Designing a helical minibinder for 6-carboxy-5,6,7,8-tetrahydropterin synthase

A histidine on a loop, between a helix rich in acidic residues and a patch of strands, marks this site on bacterial 6-carboxy-5,6,7,8-tetrahydropterin synthase. Every structure and outcome described here is computed, and none comes from a binding experiment.

Target sequence: MFEIKVTEQFCASHQLRGHDGRCENLHGHNWQVDVAAESRELDKIGVVVDFEEVKRTLHDILEEFDHRNLNDCPPFDNGKNPTAELLAEHIYASLEKAFGAGRFRFTSVTVWETKDACATYRP

Starting binder: GLSDEEFLRYVRRSIRRVRRRFRRLERRAERLGDEDLYNMYSFFAQNLADSDEELARYDSARIRRYRRYLRRKVRKLKRYVREYERAMAKR

Computed backbone of the complex, before any changes:
């Protein structure tokens, strides 16, 4: 089994609604996104999947959030809290839609809100 | 089309112009006393300054590799700052 990881970053703010219904302060973060993919078989040139293809697709997904308030961006523009957990799940779904079924599969998306704190989604 | 060097200069110039627009929004948020918007615009402006410095280190191979992404990023940054300018004009 071979696994690869790709990392990308973007800049965005978000505001979370707390347990008491109050909105927390708007906070900006430099978000890091780590994506893992695996395959038992390598392709003809010996890779799981082209790093640049994954990075380009991830860039396209993240550029819809870059330099925005996440609360104004689908799927978070309807009251859904833009947490690291839900962002990870959304990015995973977007990658799966973009690549579809094949020889390799995405196994996880990890979203770092700060350098010290992250959330991981695994389907 | 533009050479790799000319393209990088275009991207960097565009980013610096968007940064200045976020700095103007920052000043407007300050005058309105809106701390949340002030902090957001300040953060976005700083991130763009950092991006400009990082781009200064790109060689030709890296410019060619990311050319399409950088062009799209510039387009989206210009759109987003304009949206914020429109929203602030209502204030």
């Amino acid at each position: 089994m071979f696994e690869i990881k790709v990392t990308e970053q973007f800049c965005a703010s978000h505001q979370l609604r707390g347990h008491d219904g109050r909105c927390e302060n708007l906070h900006g973060h430099n978000w890091q996104v780590d994506v893992a993919a695996e395959s038992r078989e390598l392709d003809k040139i010996g890779v799981v999947v082209d790093f640049e293809e994954v990075k380009r697709t991830l860039h396209d997904i993240l550029e819809e959030f870059d330099h925005r308030n996440l609360n104004d961006c689908p799927p978070f523009d309807n009251g859904k809290n833009p947490t690291a957990e839900l962002l990870a799940e959304h990015i995973y779904a977007s990658l799966e839609k973009a690549f579809g079924a094949g020889r390799f599969r995405f196994t996880s998306v990890t979203v770092w809100e700060t350098k010290d704190a992250c959330a991981t989604y695994r389907p | 089309g533009l050479s790799d060097e000319e393209f990088l200069r275009y991207v960097r110039r565009s980013i610096r112009r968007v940064r200045r627009r976020f700095r103007r929004l920052e000043r407007r948020a300050e005058r309105l006393g809106d701390e949340d918007l002030y902090n957001m615009y300040s953060f976005f402006a700083q991130n763009l300054a950092d991006s400009d410095e990082e781009l200064a280190r790109y060689d030709s191979a890296r410019i060619r590799r990311y050319r399409r992404y950088l062009r799209r990023k510039v387009r989206k940054l210009k759109r987003y700052v304009r949206e914020y300018e429109r929203a602030m004009a209502k204030r």

That histidine is the target's His67. The binder has 91 residues. Its second helix lies across the target's strands and loops, its third follows the acidic helix, and both reach His67. Each mutant adds substitutions to the current lead, the best binder so far.

Problem. In binder helix 2, Phe43 rests on target Cys11, Gly28, His29 and Asn30. In helix 3, Lys76 touches target Glu63 and forms a salt bridge with Glu64. What does F43V+K76N do?

Solution. It is predicted to be very helpful and becomes the current lead. Val43 keeps target Gly28 and His29, Asn76 hydrogen-bonds to target Glu63, and binder Phe22 now reaches target His67. The smaller valine may let the helices settle better, though either substitution could be responsible.

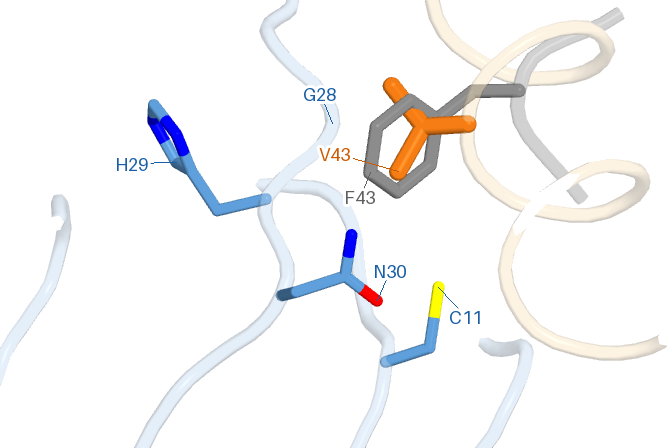
F43V beside target Cys11, Gly28, His29 and Asn30, with the old side chain gray, the new one orange and target residues blue. In every panel, a dashed line is a polar contact in that particular model; the description keeps to bonds found in a majority of the models.

Problem. Binder Phe44, in helix 2, nestles against target Cys11, Ala12 and His67, with a backbone hydrogen bond to the histidine. In helix 3, Tyr69 touches target His59 and Glu63, while Arg72 touches target Glu63 and pairs with Asp60. How does F44L+Y69H+R72M fare?

Solution. This mutant is predicted to be very harmful, and it cannot be placed reliably on the target. Losing an aromatic ring and a complementary charge together may be the cause.

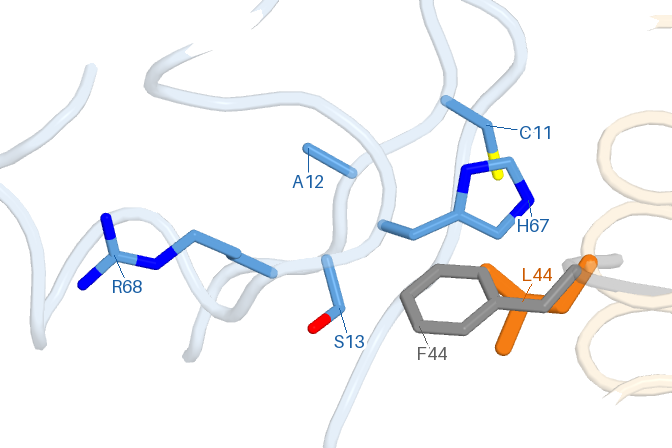
F44L near target Cys11, Ala12 and His67.

Problem. Binder Asn39, in helix 2, hydrogen-bonds to the backbone of target Gly28. What comes of lengthening it with N39Q?

Solution. The substitution is predicted to be helpful and is carried forward. Gln39 keeps the bond and also leans on target His27, although binder Asp36 loses its bond to the backbone of target Leu26. The extra methylene probably adds packing while keeping the amide within reach.

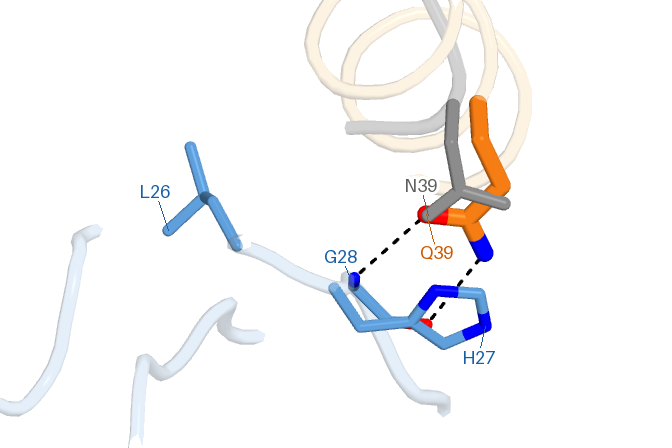
N39Q with target Leu26, His27 and Gly28.

Problem. Binder Gln39 now engages target His27 and Gly28. Methionine is similar in length, so what does Q39M do?

Solution. It is predicted to be very harmful. Met39 finds no lasting partner, and binder Lys73 loses touch with target Glu63. Since asparagine and glutamine both bond to the target backbone and methionine does not, the amide appears to be what matters.

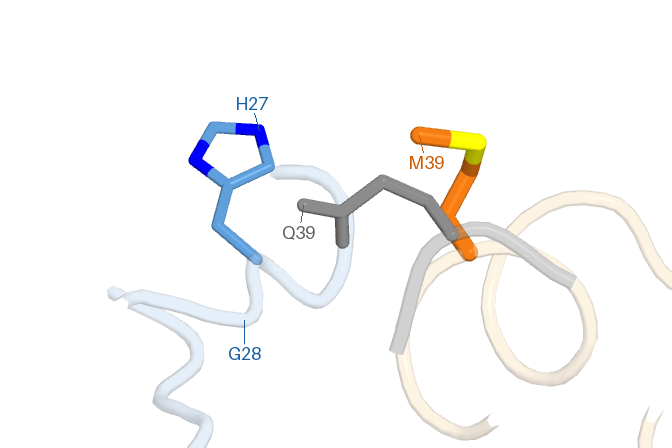
Q39M with target His27 and Gly28.

Problem. Binder Asp36, in helix 2, touches target Asn25, and Phe44 sits on target Cys11, Ala12 and His67. Arg65, in helix 3, lies against target Glu52 and the like-charged Arg56. What follows from D36E+F44L+R65L?

Solution. The combination is predicted to be very harmful. Glu36 gains a hydrogen bond to target Asn25 and Leu65 avoids the charge repulsion, but Leu44 misses target Ala12, and binder Gln39 lets go of target His27 and Gly28. Those losses plausibly outweigh the gains.

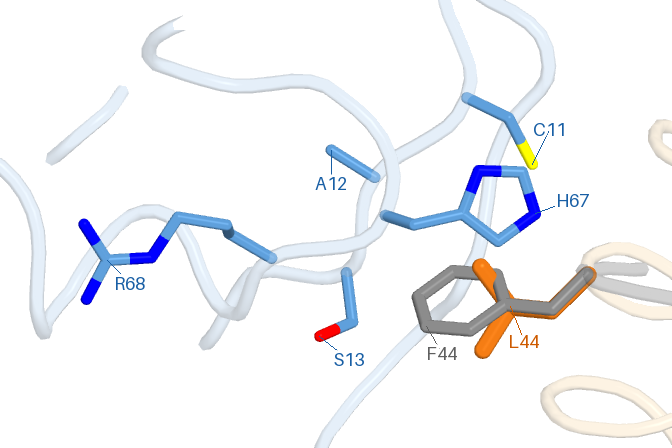
F44L amid target Cys11, Ala12, Ser13, His67 and Arg68.

Problem. In binder helix 3, Arg62 grazes target Glu52, and Tyr80 lies on target Arg68. What is the effect of R62H+Y80A?

Solution. It too is predicted to be very harmful. His62 has no consistent contact, Ala80 touches target His67 instead of Arg68, and distant binder Gln39 loses its partners. Removing the large ring may alter how the whole binder sits.

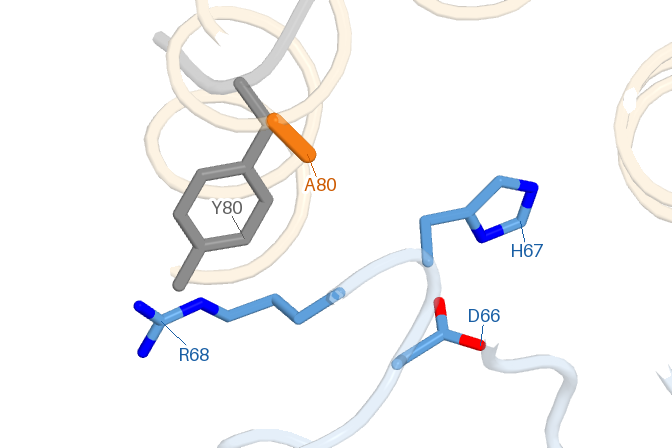
Y80A beside target Asp66, His67 and Arg68.

Problem. In binder helix 2, Met40 covers target Ser13 and Leu26, and Leu48 meets target His67. How does M40R+L48V compare?

Solution. This pair is predicted to be harmful. Both positions keep their partners, while binder Tyr69 and Lys73 slip off target Glu63. The local contacts offer no clear explanation.

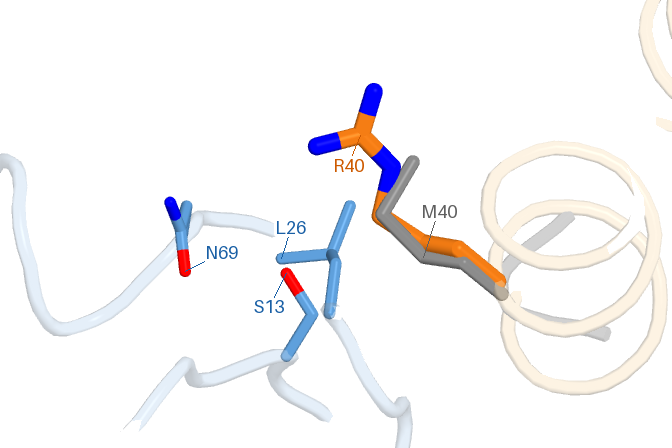
M40R with target Ser13, Leu26 and Asn69.

Problem. Binder Phe44 spans target Cys11, Ala12 and His67. Binder Arg72 now touches target Glu63 and pairs with Glu64, while binder Asn76 bonds to that same Glu63. What happens with F44I+R72L+N76I?

Solution. The mutant is predicted to be very harmful, and no dependable bound arrangement emerges. Aliphatic side chains cannot hydrogen-bond to the glutamates, and isoleucine may fill the ring's space poorly.

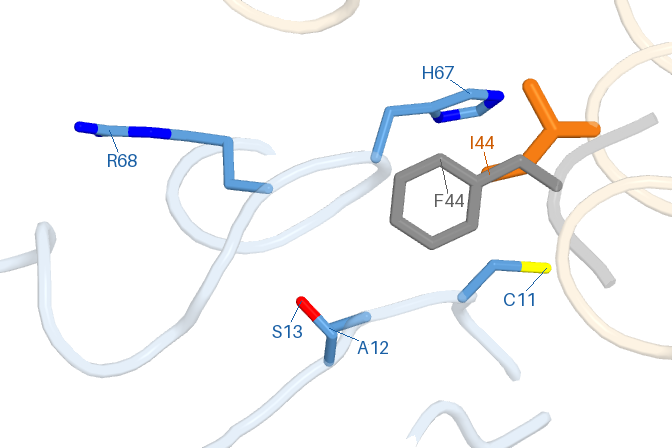
F44I near target Cys11, Ala12 and His67.

Problem. Binder Leu48 rests on target His67, and Lys73, in helix 3, touches target Glu63 and forms a salt bridge with Asp66. What does L48K+K73V bring?

Solution. It is predicted to be harmful, and the binder shifts. Val73 reaches target His67, but Lys48 leaves it, binder Phe22 loses it too, and binder Phe44 gives up its backbone bond. A charge in this nonpolar cluster, the missing salt bridge, or both may be to blame.

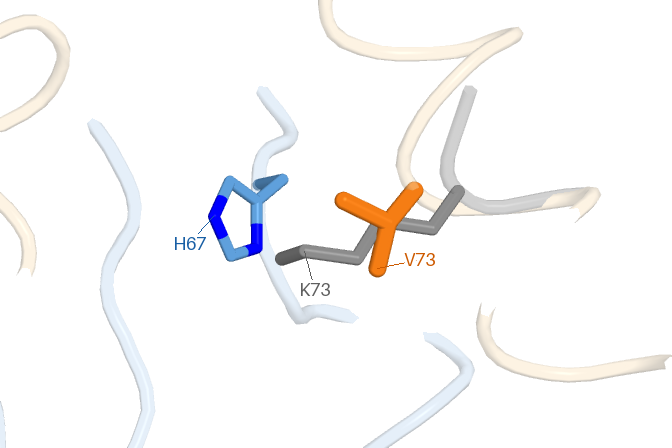
K73V beside target His67, with the old binder laid onto the new pose.

Problem. Binder Phe44 and Leu48 both press on target His67. Tyr66, in helix 3, bonds to target Glu52 and touches Arg56 and His59. What about F44L+L48Y+Y66F?

Solution. Together they are predicted to be very harmful, leaving no trustworthy model of the complex. Shrinking one neighbor of the histidine while enlarging another may spoil the fit, and Phe66 lacks the hydroxyl for a hydrogen bond.

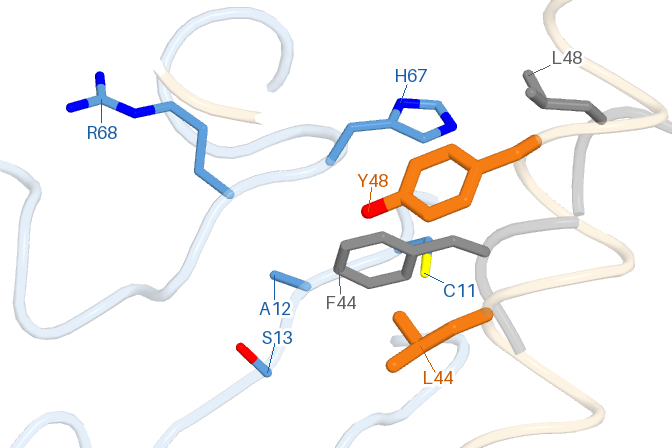
F44L+L48Y around target Cys11, Ala12 and His67.

Problem. Binder Arg28, in helix 1, has no regular target partner. Binder Arg65 still lies by target Glu52 and Arg56, and Tyr80 on target Arg68. How does R28K+R65F+Y80R turn out?

Solution. It is predicted to be helpful, and all three substitutions enter the current lead. Lys28 stays out of the interface. Phe65 keeps the old packing and adds a backbone hydrogen bond with target Arg56. Arg80 forms a salt bridge with target Glu63 and bonds to the backbones of Glu63 and Asp66, despite lying against the target's positive Arg68. Relieved repulsion at position 65 and new polar contacts at 80 could each contribute.

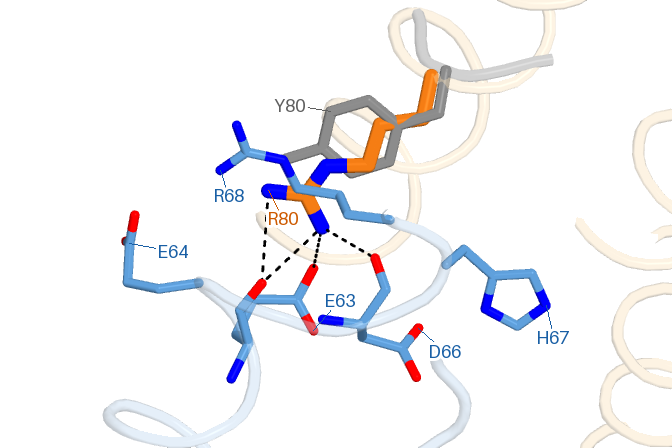
Y80R among target Glu63, Asp66 and Arg68.

Problem. Binder Phe65 covers target Glu52 and Arg56, while Tyr69 bonds to target His59 and touches Glu63. What results from replacing both rings through F65N+Y69D?

Solution. The change is predicted to be harmless, with no real gain, so the current lead stays. Asn65 retains the backbone bond, and Asp69 touches target His59 but sits near the like-charged Asp60. A new salt bridge from binder Lys73 to target Glu63 may help offset the lost packing.

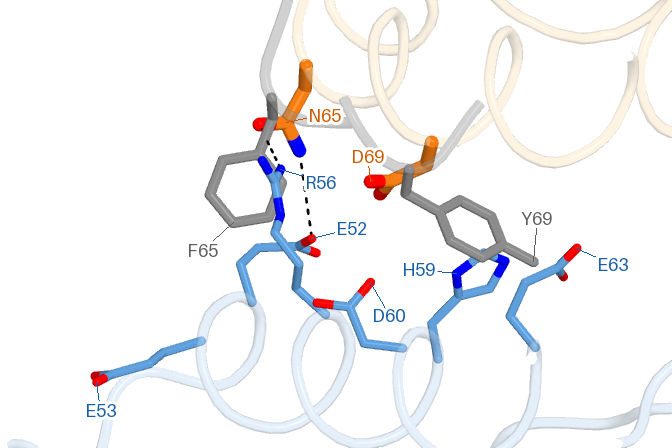
F65N+Y69D facing target Glu52, Arg56, His59 and Asp60.

Problem. Binder Glu35, in helix 2, makes no persistent contact, whereas Tyr66 bonds to target Glu52 and lies on Arg56 and His59. What does E35A+Y66W do?

Solution. It is predicted to be harmless but no better, and is not kept. Ala35 remains unengaged. Trp66 loses the hydrogen bond and spreads over target Lys55, Arg56 and His59, so broader packing may compensate.

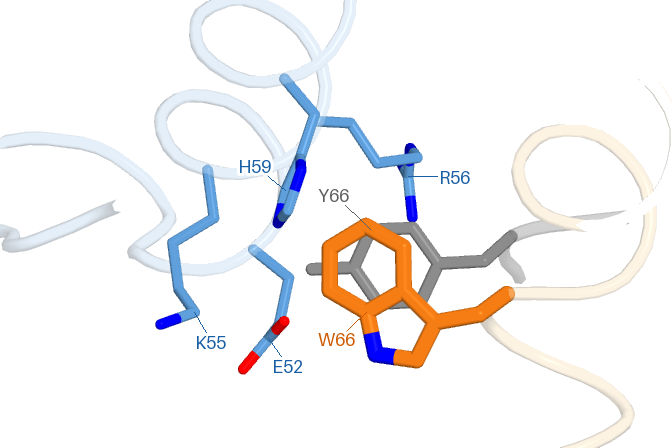
Y66W with target Glu52, Lys55, Arg56 and His59.

Problem. Binder Asn47, in helix 2, touches target Cys11 and His67 and bonds to Asn30. Binder Arg62 now pairs with target Glu52, and Tyr69 bonds to target His59. Where does N47Q+R62I+Y69Q land?

Solution. Predicted to be harmless, it roughly ties the current lead without replacing it. Gln47 keeps its packing but not its bond, and Ile62 disengages. Gln69 lies along target Arg56, His59 and Asp60 and bonds to the aspartate, perhaps making up the difference.

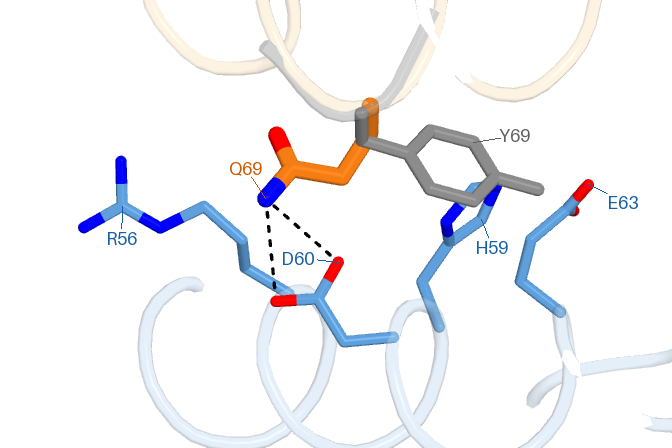
Y69Q with target Arg56, His59, Asp60 and Glu63.

Problem. Binder Phe22 reaches from helix 1 to target His67, Met40 covers target Ser13 and Leu26, and Phe65 meets target Glu52 and Arg56. What is the effect of F22S+M40I+F65Y?

Solution. This mutant is predicted to be very harmful, and its position on the target is uncertain. Serine may leave a gap beside the histidine, and branched isoleucine may fit less well than methionine, but the three effects cannot be separated.

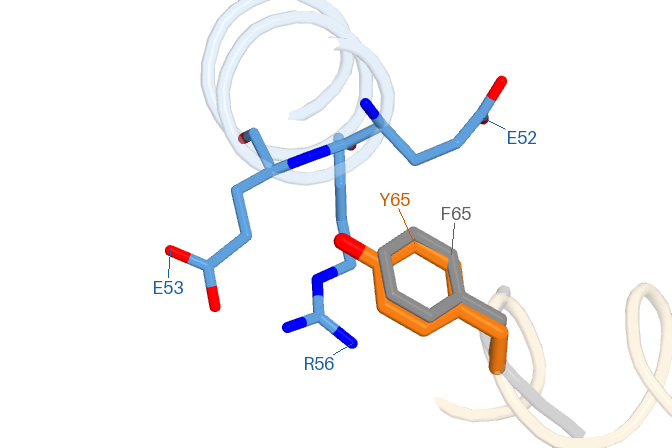
F65Y near target Glu52, Glu53 and Arg56, with the mutant laid onto the earlier design's pose.

Problem. Along binder helix 3, Phe65 engages target Glu52 and Arg56, Tyr69 target His59 and Glu63, and Arg80 target Glu63, Asp66 and Arg68. How does F65I+Y69W+R80Q fare?

Solution. It is predicted to be harmful. Ile65 only brushes target Glu52, Trp69 just packs against target His59, and Gln80 keeps only target Arg68. Since other mutants change positions 65 and 69 without cost, the lost polar contacts of Arg80 are a reasonable suspect, though untested alone.

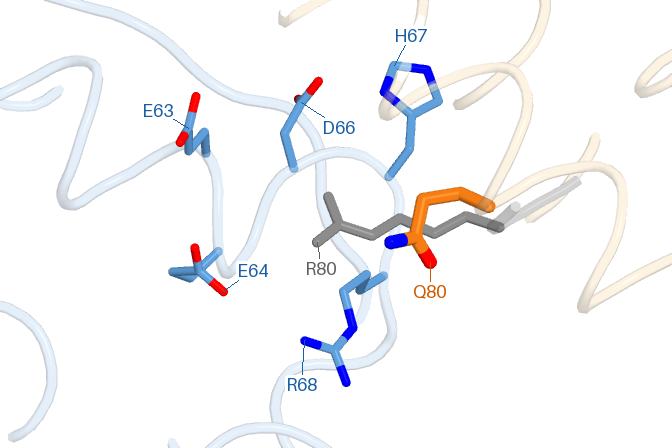
R80Q among target Glu63, Asp66 and Arg68.

Problem. Binder Leu37, in helix 2, makes only glancing contact with target Leu26. What does L37F do?

Solution. This single substitution is predicted to be very harmful, and the binder finds no convincing placement. So faint a contact does not explain the result, though the larger ring might crowd the binder's own helices or the target loop.

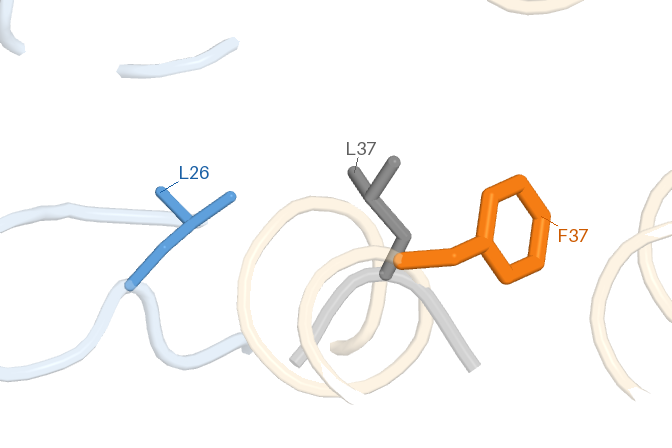
L37F beside target Leu26, with the mutant laid onto the earlier design's pose.

The best design overall carries R28K+N39Q+F43V+R65F+K76N+Y80R and is predicted to be far better than the start, with a confidently modelled interface.

Final binder: GLSDEEFLRYVRRSIRRVRRRFRRLERKAERLGDEDLYQMYSVFAQNLADSDEELARYDSARIRFYRRYLRRKVRNLKRRVREYERAMAKR

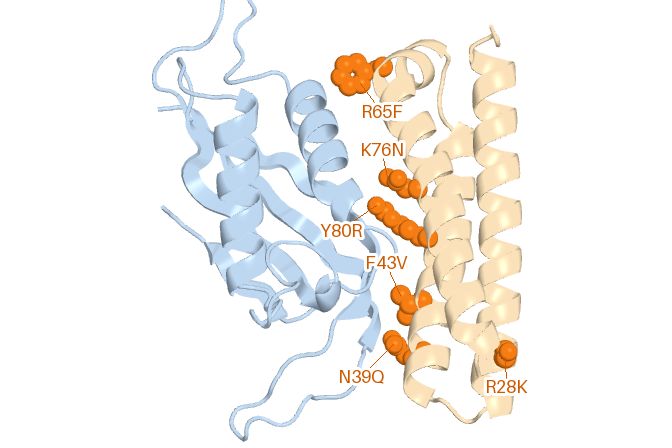
The final complex, with the target pale blue, the binder pale orange and side chains that differ from the start as orange spheres.

The predictions favor a largely nonpolar cradle for target His67, built from binder Phe22, Phe44, Leu48 and Leu77. Every mutant that replaces Phe22, Phe44, Leu48 or nearby Met40 fares worse, although each carries other substitutions too. Beside target His27 and Gly28, the clearest preference is for an amide at binder position 39, ideally glutamine. Valine at 43 is favored in company with asparagine at 76.

Opposite the target's acidic stretch from Asp60 to Asp66, the predictions favor positive or hydrogen-bonding side chains: binder Arg72, Lys73, Asn76 and Arg80. Binder positions 47, 62, 65, 66 and 69 accept some alternatives. The changes to avoid are removing the amide at 39, enlarging Leu37 to phenylalanine and, judging from combined substitutions, disturbing the histidine's cradle or making the partners of the acidic residues nonpolar.